The target is a WXG100 family type VII secretion protein from Clostridia, and the binder is a nanobody directed at a helical surface of it.

Target sequence: MPGVSVESAAVESAISLCRQSIQQFNKASDDLNRKFQAAGTSWKDSKYQQLGGIVNECTRALSNPIKQLEECMTSLNALHKAIVEYEQTRVK

Starting nanobody: DVQLVESGGGLVQPGGSLRLSCAASGRTVSDIIMGWFRQAPGKEREFVVAINWQGRALDAVSLEGRFTISRDNAKNTVYLQINSLRPEDTAVYYCASLETKYGVIQILSSSYDYWGQGTLVTVSS

The two are predicted to dock like this:
């Protein structure tokens, strides 16, 4: 079986999806922060400060799913390496 | 415990450029969030730019892209490149770190755990 197996390709696809999801979470957080900053050019009262706290809580909450996806990618990379090594030992 | 030491501040002319350095110890700069803040006389400390473990950066909208963060993992150092300097950029610049490898960049100074002593940048009028 030359090159890439179906099992190896499936694991690679899962890793790619995890990476894409992390990028999307980081982008969403950055966009929220940018919108908050932009609002702050003309809005400077105690309600704006309250909004800042809410934005901070929302962005901080994204760290949990990002951490879980990173841990999943670590496990998937280890599995991919094991599959590749197994496939190499079968090819003589 | 993280220690952060800024350097590279000084007197510059409007329109010039300057690169600030922040040497870190106690943690690897690619394992945490590193950021730059500044405080002008009579003003509150404000967010400038930060970088996360993946190298993704977020800069302050009001600074119009003139401030760029980078890092050198071999020297365990982050940099702030300041271009097109204006008199209003006169401030003490602080390096800060946020103790989370997998976190997202935070723009509130209260979210950051460790701070350097700061380096003064003066832009002559």
């Amino acid at each position: 079986m030359p090159g890439v197996s179906v099992e190896s390709a499936a694991v690679e696809s899962a890793i790619s999806l995890c990476r894409q999801s992390i990028q999307q979470f980081n982008k969403a957080s950055d966009d929220l922060n940018r919108k908050f900053q932009a609002a702050g050019t003309s809005w400077k009262d105690s309600k704006y400060q309250q909004l800042g706290g809410i934005v901070n809580e929302c962005t901080r909450a994204l760290s949990n799913p990002i951490k879980q996806l990173e841990e999943c990618m670590t496990s998937l990379n280890a599995l991919h390496k094991a599959i590749v090594e197994y496939e190499q030992t079968r090819v003589k | 415990d993280v220690q952060l030491v800024e350097s590279g501040g000084g007197l510059v002319q409007p329109g010039g450029s300057l690169r600030l350095s922040c040497a870190a110890s106690g943690r690897t700069v690619s394992d945490i969030i590193m950021g730059w803040f500044r405080q002008a006389p009579g003003k509150e400390r404000e967010f400038v730019v930060a970088i996360n473990w993946q190298g993704r950066a977020l800069d302050a909208v009001s600074l119009e892209g003139r401030f760029t963060i980078s890092r050198d993992n071999a020297k365990n150092t982050v940099y702030l490149q300041i271009n097109s300097l204006r008199p209003e950029d006169t401030a003490v610049y602080y390096c800060a770190s946020l103790e989370t490898k997998y976190g997202v960049i935070q723009i509130l100074s209260s979210s950051y755990d460790y701070w350097g002593q700061g380096t003064l940048v003066t832009v002559s009028s």

Numbering is sequential along each chain, with no antibody scheme. At the site, the binder's CDR2 lies against target D30, N33 and R34 and reaches E70, while CDR3 spans the target from F36 and Q37 to N56, R60 and K67.

All structures and binding outcomes here are computed predictions, and none comes from an experiment. Each variant carries substitutions in the binder and is compared with the reference, the best design so far, initially the starting nanobody.

## Variant 1

Is Y102Q+I107N+L108Y predicted to bind less or more avidly than the reference? Far less avidly. In the reference, binder Y102 rests on target K67 and E70, I107 on target N33, F36 and Q37, and L108 on target N56. The variant cannot be placed reliably. Lost nonpolar packing is a plausible cause, though no single substitution can be blamed.

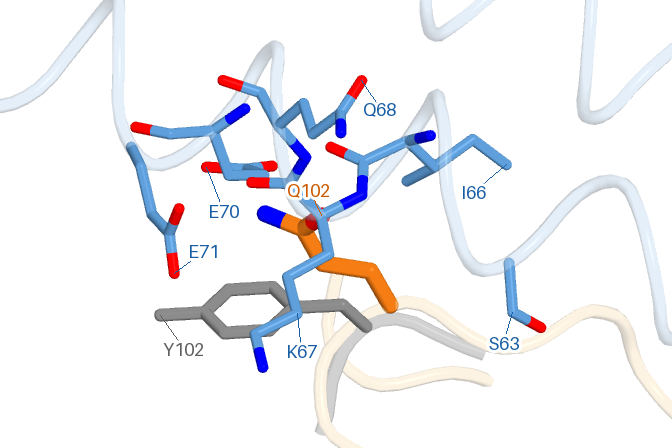
Y102Q laid onto the reference pose near target K67 and E70, with the old side chain gray, the new one orange and target residues blue. Dashes in these pictures mark polar contacts in a single prediction; the description keeps to bonds found in a majority of the models.

## Variant 2

After Q54F+A57V+I107N, does the nanobody bind more or less avidly? Less avidly, the prediction suggests. Phenylalanine cannot make binder Q54's hydrogen bond to target E70, and asparagine is a polar replacement for I107 against target F36. Binder A57 only grazes the target to begin with. Without a dependable pose, these remain possible explanations.

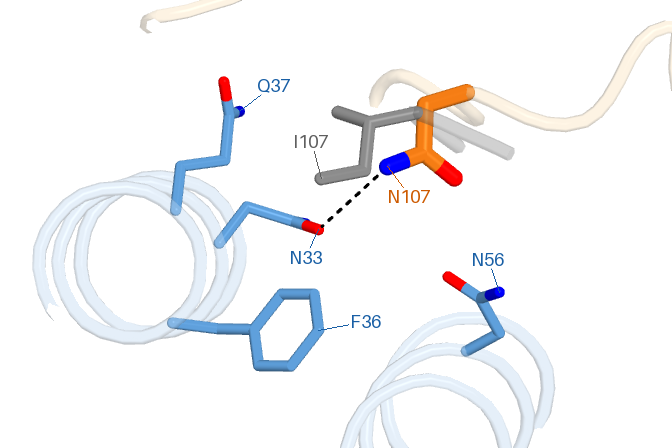
I107N beside target N33, F36 and Q37.

## Variant 3

Would you keep I107K or drop it? Drop it; predicted binding suffers greatly. This substitution isolates the CDR3 isoleucine that sits against target N33, F36 and Q37. No clear binding arrangement emerges, but a charged lysine probably suits the aromatic surface of F36 much less than a branched hydrocarbon does.

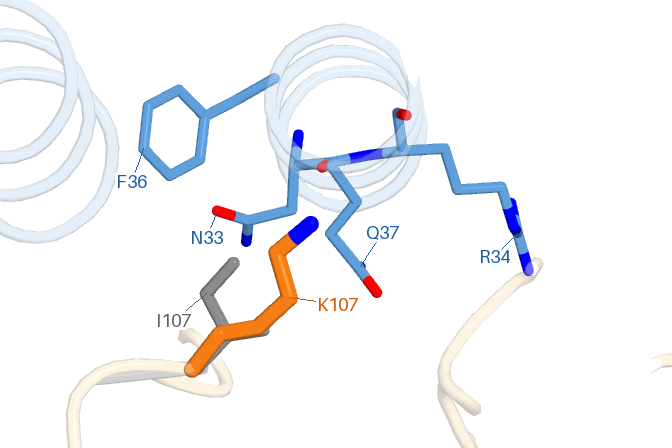
I107K laid onto the reference pose, with target N33, F36 and Q37.

## Variant 4

Would A57G+D59N+S111P leave the nanobody binding any differently? Yes, much more weakly, by prediction. Binder A57 and D59 only brush the target, whereas S111 hydrogen-bonds to target N56 and R60. Proline removes that hydroxyl, and glycine may loosen CDR2, but the variant's placement is too uncertain to confirm either effect on the interface.

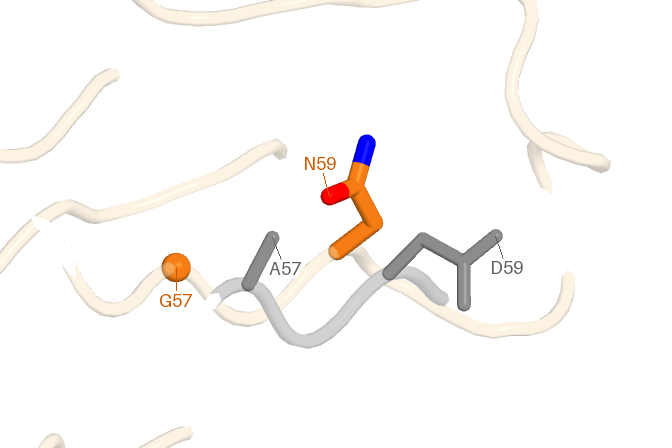
D59N and A57G, with no target residue close enough to draw.

## Variant 5

How should A57Y+Y102H rank in predicted binding? About level with the reference, which stays. Histidine preserves binder position 102's packing on target K67 and E70, suggesting that a smaller ring can serve. Binder Y57 merely skims target D30, and W53 loses its contact with target E70 at no evident net cost.

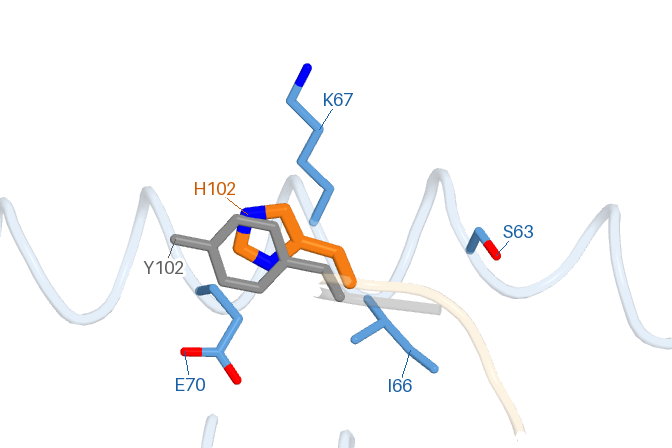
Y102H beside target K67 and E70.

## Variant 6

Can you tell whether L58V binds less or more avidly than the reference? About equally, as modelled. In CDR2, L58 lies across target D30, N33 and R34, while the shorter valine reaches only D30. Leucine's extra contacts apparently contribute little, and valine offers no gain to carry forward.

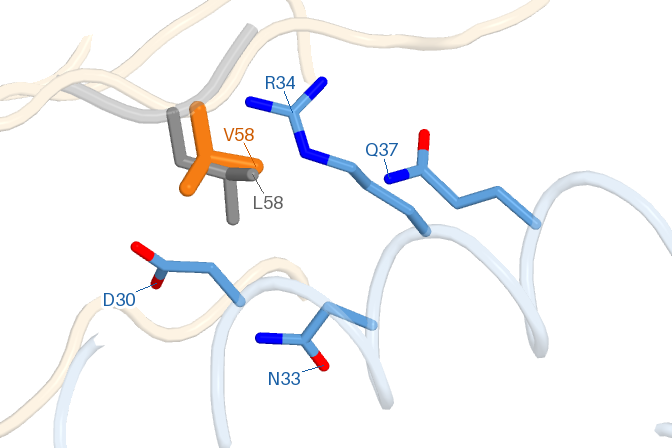
L58V with target D30, N33, R34 and Q37.

## Variant 7

After L58F+I107T, is binding expected to be more or less avid? Less avid, it seems. Phenylalanine adds bulk where binder L58 meets target D30, N33 and R34, and threonine shortens the side chain facing target F36 while making it polar. The pose is unresolved. Trouble at 107 would fit I107K, but L58F may contribute.

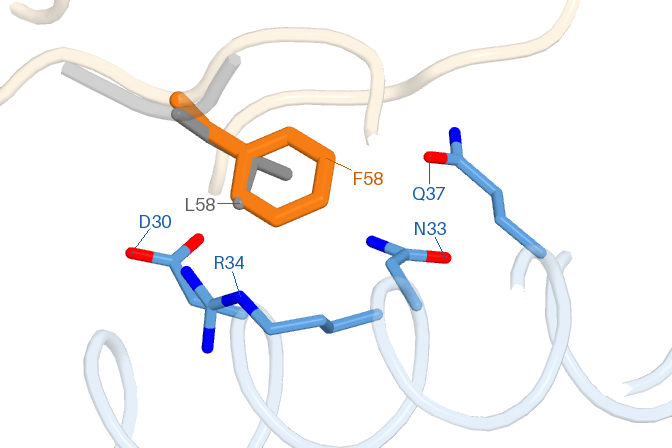
L58F near target D30, N33 and R34.

## Variant 8

Would you keep N52S+L58N or drop it? Either way; computed binding hardly shifts, so the reference stands. Binder position 52 gives up a faint contact with target N26. Binder N58 hydrogen-bonds to target D30 and R34 but packs only against D30, so polar bonds may be compensating for leucine's broader packing.

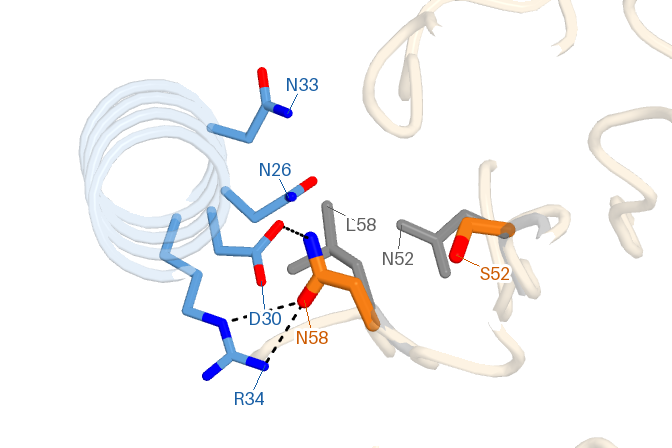
L58N and N52S with target N26, D30, N33 and R34.

## Variant 9

Would W53G+Q106H change how the nanobody binds? Yes, it is predicted to bind more weakly. Glycine removes the CDR2 ring that leans on target E70, while histidine replaces the CDR3 glutamine bonded to target T59. Either loss could matter, and there is no trustworthy pose to help separate them.

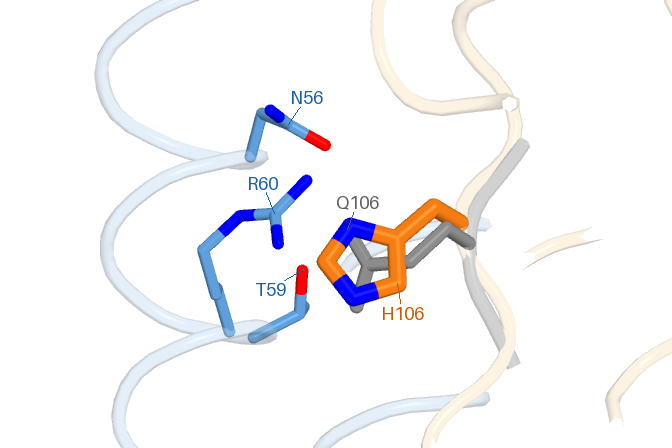
Q106H near target N56, T59 and R60.

## Variant 10

Where should Q106N rank in modelled binding? Below the reference. Asparagine retains the amide with which binder Q106 hydrogen-bonds to target T59, but is one carbon shorter. The new contacts are uncertain, yet the result suggests that reach matters here as well as polarity.

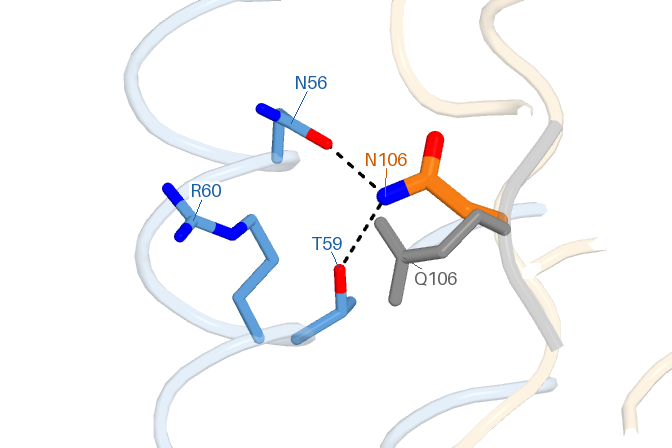
Q106N near target N56, T59 and R60.

## Variant 11

Would you say W53Y+G103T binds less or more avidly than the reference? Far less avidly, according to the prediction. Binder W53 originally touches target E70, and G103 lies lightly against target S63. The variant has no convincing pose. Threonine might crowd the helix or resist a loop bend that glycine allows, though the smaller ring at 53 could also count.

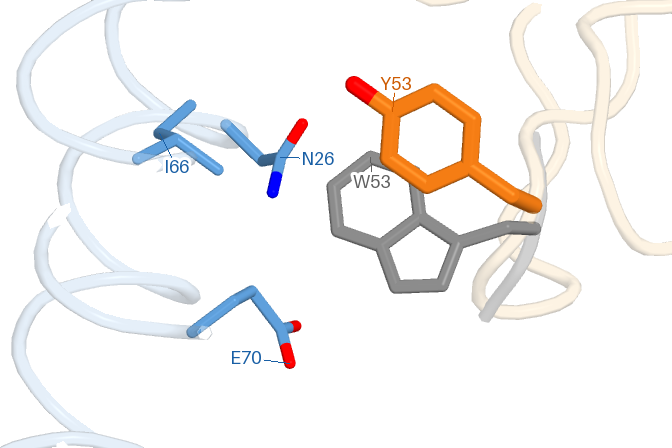
W53Y laid onto the reference pose, with target N26, I66 and E70.

## Variant 12

After Y102Q+G103T, does the nanobody bind more or less avidly? Much less avidly, as computed. The ring lying on target K67 and E70 is removed together with the neighboring glycine, and the new contacts cannot be established. Both substitutions have appeared in other large losses, but neither is isolated.

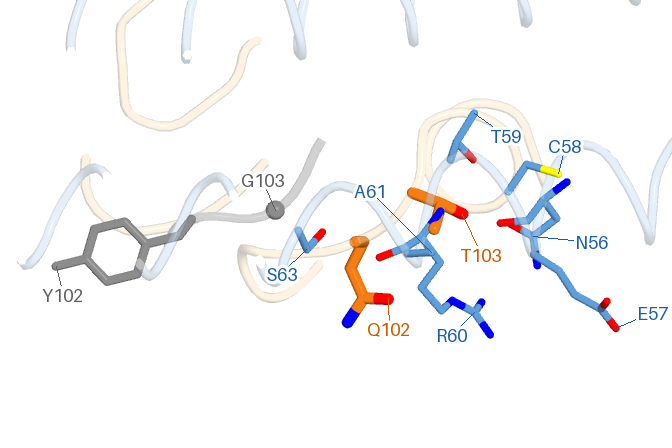
Y102Q and G103T laid onto the reference pose, near target T59, R60 and S63.

## Variant 13

Would you keep A57P+S111E or drop it? Keep it; predicted binding improves greatly, and this becomes the reference. Like serine, binder E111 hydrogen-bonds to target N56, but it also lies along target R60 and forms a salt bridge with it. A longer, negative side chain plausibly suits that arginine. Binder P57 hardly meets target R34 but may stiffen CDR2, so the credit belongs to the pair.

Elsewhere, binder Q54, Y102 and Q106 gain contacts with target Q23, N26 and T59, respectively. Binder W53 leaves target E70, and R56 loses its salt bridge to target D30.

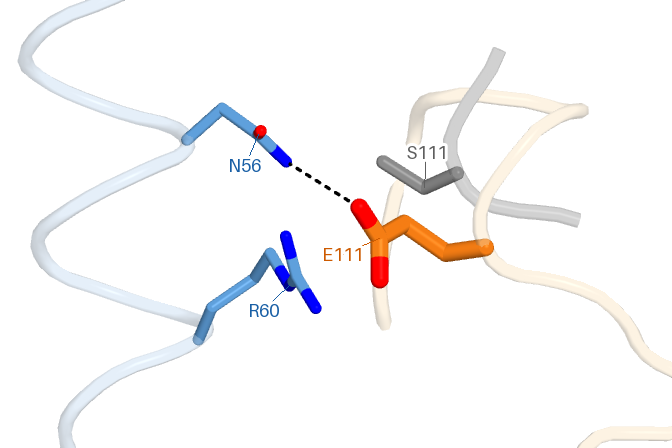
S111E with target N56 and R60.

## Variant 14

Would L58Y leave the nanobody binding any differently from this reference? Yes, far more weakly in the prediction. Binder L58 now packs only against target R34, whereas tyrosine covers D30, N33 and R34 and hydrogen-bonds to Q37 and the R34 backbone.

Meanwhile, binder N52, W53 and Q54 lose contacts with target N26, I22 and Q23, respectively, although R56 regains its salt bridge to target D30. This CDR2 rearrangement may be costly, but the contacts do not clearly explain so large a drop.

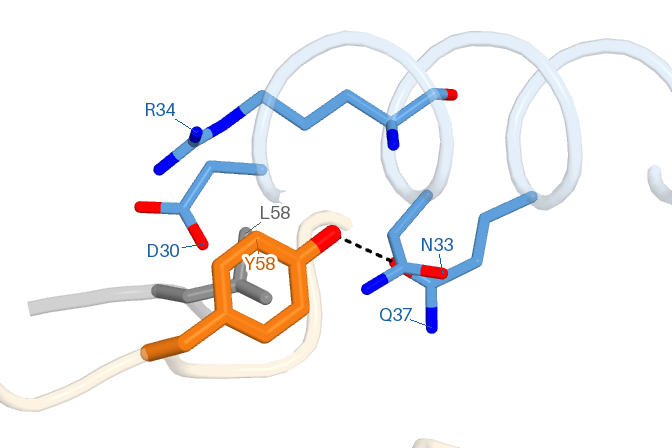
L58Y with target D30, N33, R34 and Q37.

## Variant 15

How should L108F rank in predicted binding? Above the reference, which it replaces. Leucine at this CDR3 position rests only on target N56, while phenylalanine also reaches target F36 and G52. The larger ring probably fills space beside the glycine and adds aromatic packing. Binder L58 also picks up target N33.

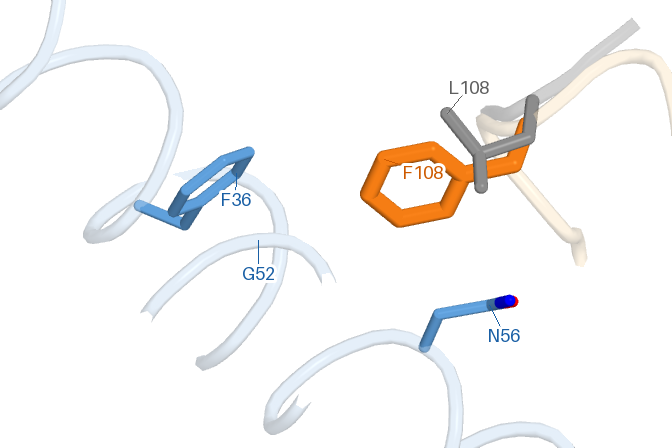
L108F with target F36, G52 and N56.

## Variant 16

Is Q106N+E111L expected to bind less or more avidly than the reference? Far less avidly. Binder Q106 hydrogen-bonds to both the side chain and backbone of target T59, whereas asparagine bonds to target N56 instead. Leucine at 111 forfeits the hydrogen bond to target N56 and the salt bridge to R60. Both losses probably contribute.

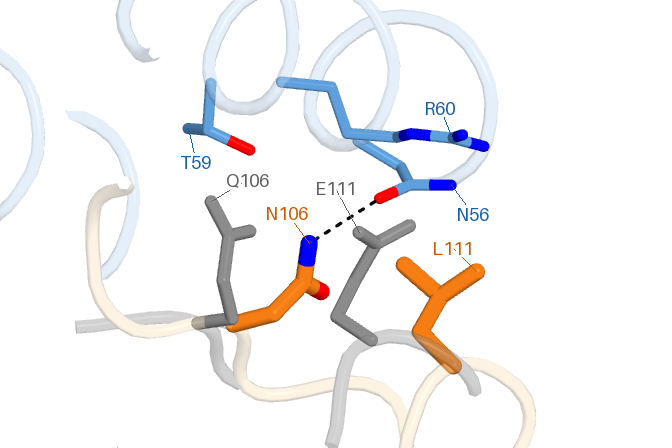
Q106N and E111L with target N56, T59 and R60.

## Variant 17

After W53R+P57A+L58Y, does the nanobody bind more or less avidly? Apparently neither; modelled binding looks unchanged, and the reference stays. Binder position 53 trades packing on target I22 and Q23 for a salt bridge to E70. Binder Y58 extends leucine's contacts to target D30 and Q37 and adds hydrogen bonds, while A57 makes no lasting contact. Losing proline, or binder Y102's hydrogen bond to target N26, may offset the gains.

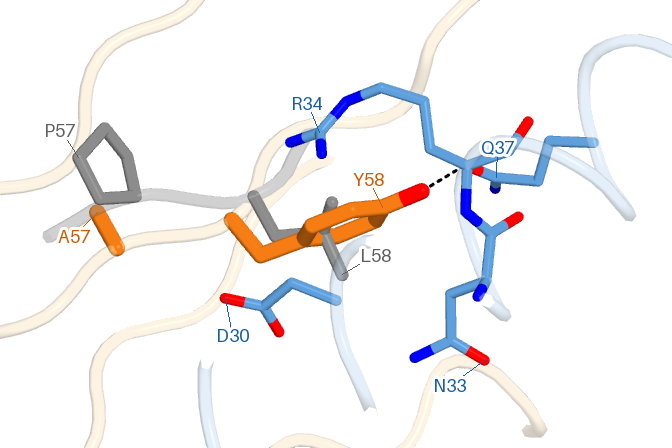
L58Y and P57A near target D30, N33, R34 and Q37.

## Variant 18

Would you keep I33F+W53R+L58Y or drop it? Keep it; computed binding improves, making this the reference. Binder R53 again swaps tryptophan's packing for a salt bridge to target E70, and Y58 spreads further than leucine, bonding to target Q37 and the R34 backbone. Binder Y102 gains a backbone hydrogen bond to target S63, and F108 reaches target V55.

Neither residue at binder position 33, in CDR1, touches the target consistently. This design differs from variant 17 only in having F33 and P57, so either or both may help indirectly by shaping the loops.

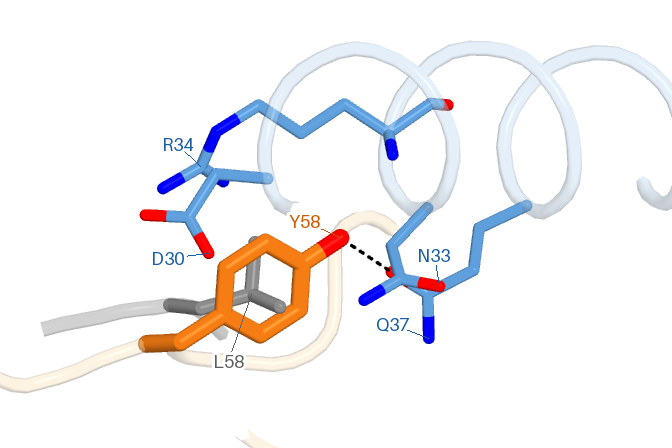
L58Y beside target D30, N33, R34 and Q37.

## Variant 19

Would R53W+Y58L+F108L leave the nanobody binding any differently? Yes, much more weakly, by prediction. Tryptophan touches target E70 without a salt bridge, binder L58 lacks tyrosine's hydrogen bonds, and L108 retains target N56 but loses F36, G52 and V55. Binder F33 and P57 remain, so they apparently cannot make up for these combined losses.

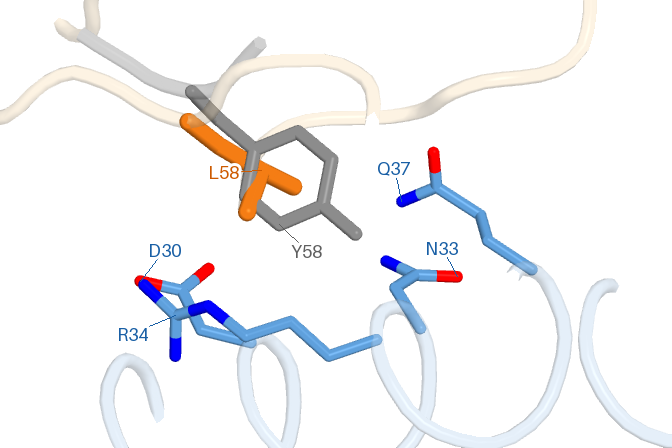
Y58L with target D30, N33, R34 and Q37.

## What the predictions favor

The best design is variant 18, which carries I33F+W53R+A57P+L58Y+L108F+S111E and is predicted to bind far better than the starting nanobody.

Final sequence: DVQLVESGGGLVQPGGSLRLSCAASGRTVSDIFMGWFRQAPGKEREFVVAINRQGRPYDAVSLEGRFTISRDNAKNTVYLQINSLRPEDTAVYYCASLETKYGVIQIFSSEYDYWGQGTLVTVSS

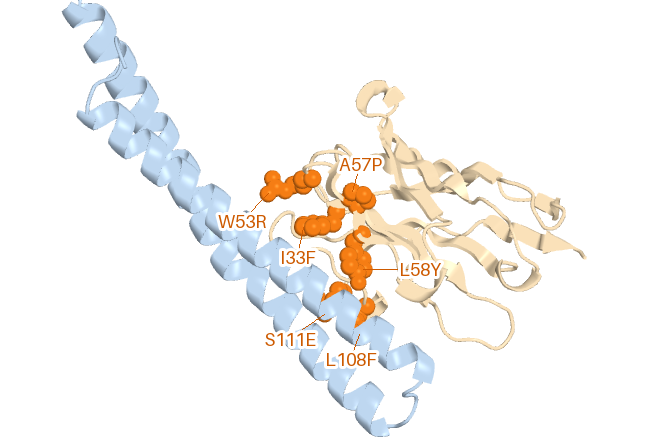
The whole final complex, with the target pale blue, the binder pale orange and side chains that differ from the start as orange spheres.

In CDR3, the predictions favor nonpolar packing flanked by long polar side chains. Binder I107 and aromatic F108 cover the area around target F36, Q106 reaches target T59, and acidic E111 pairs with target R60. A ring at binder 102 lies on target K67 and E70, and V104 adds packing against target S29, T59 and L62.

In CDR2, they favor arginines at 53 and 56 opposite target E70 and D30, with tyrosine at 58 bonding to target R34 and Q37. That tyrosine depends on context: it fares badly when introduced alone, yet belongs to the best design alongside binder F33, R53, P57 and F108.

The predictions argue against polar or charged residues at binder 107 and a shorter amide at 106. With less certainty, because the substitutions come in groups, they also disfavor glutamine at 102, threonine for G103, and proline or leucine at 111.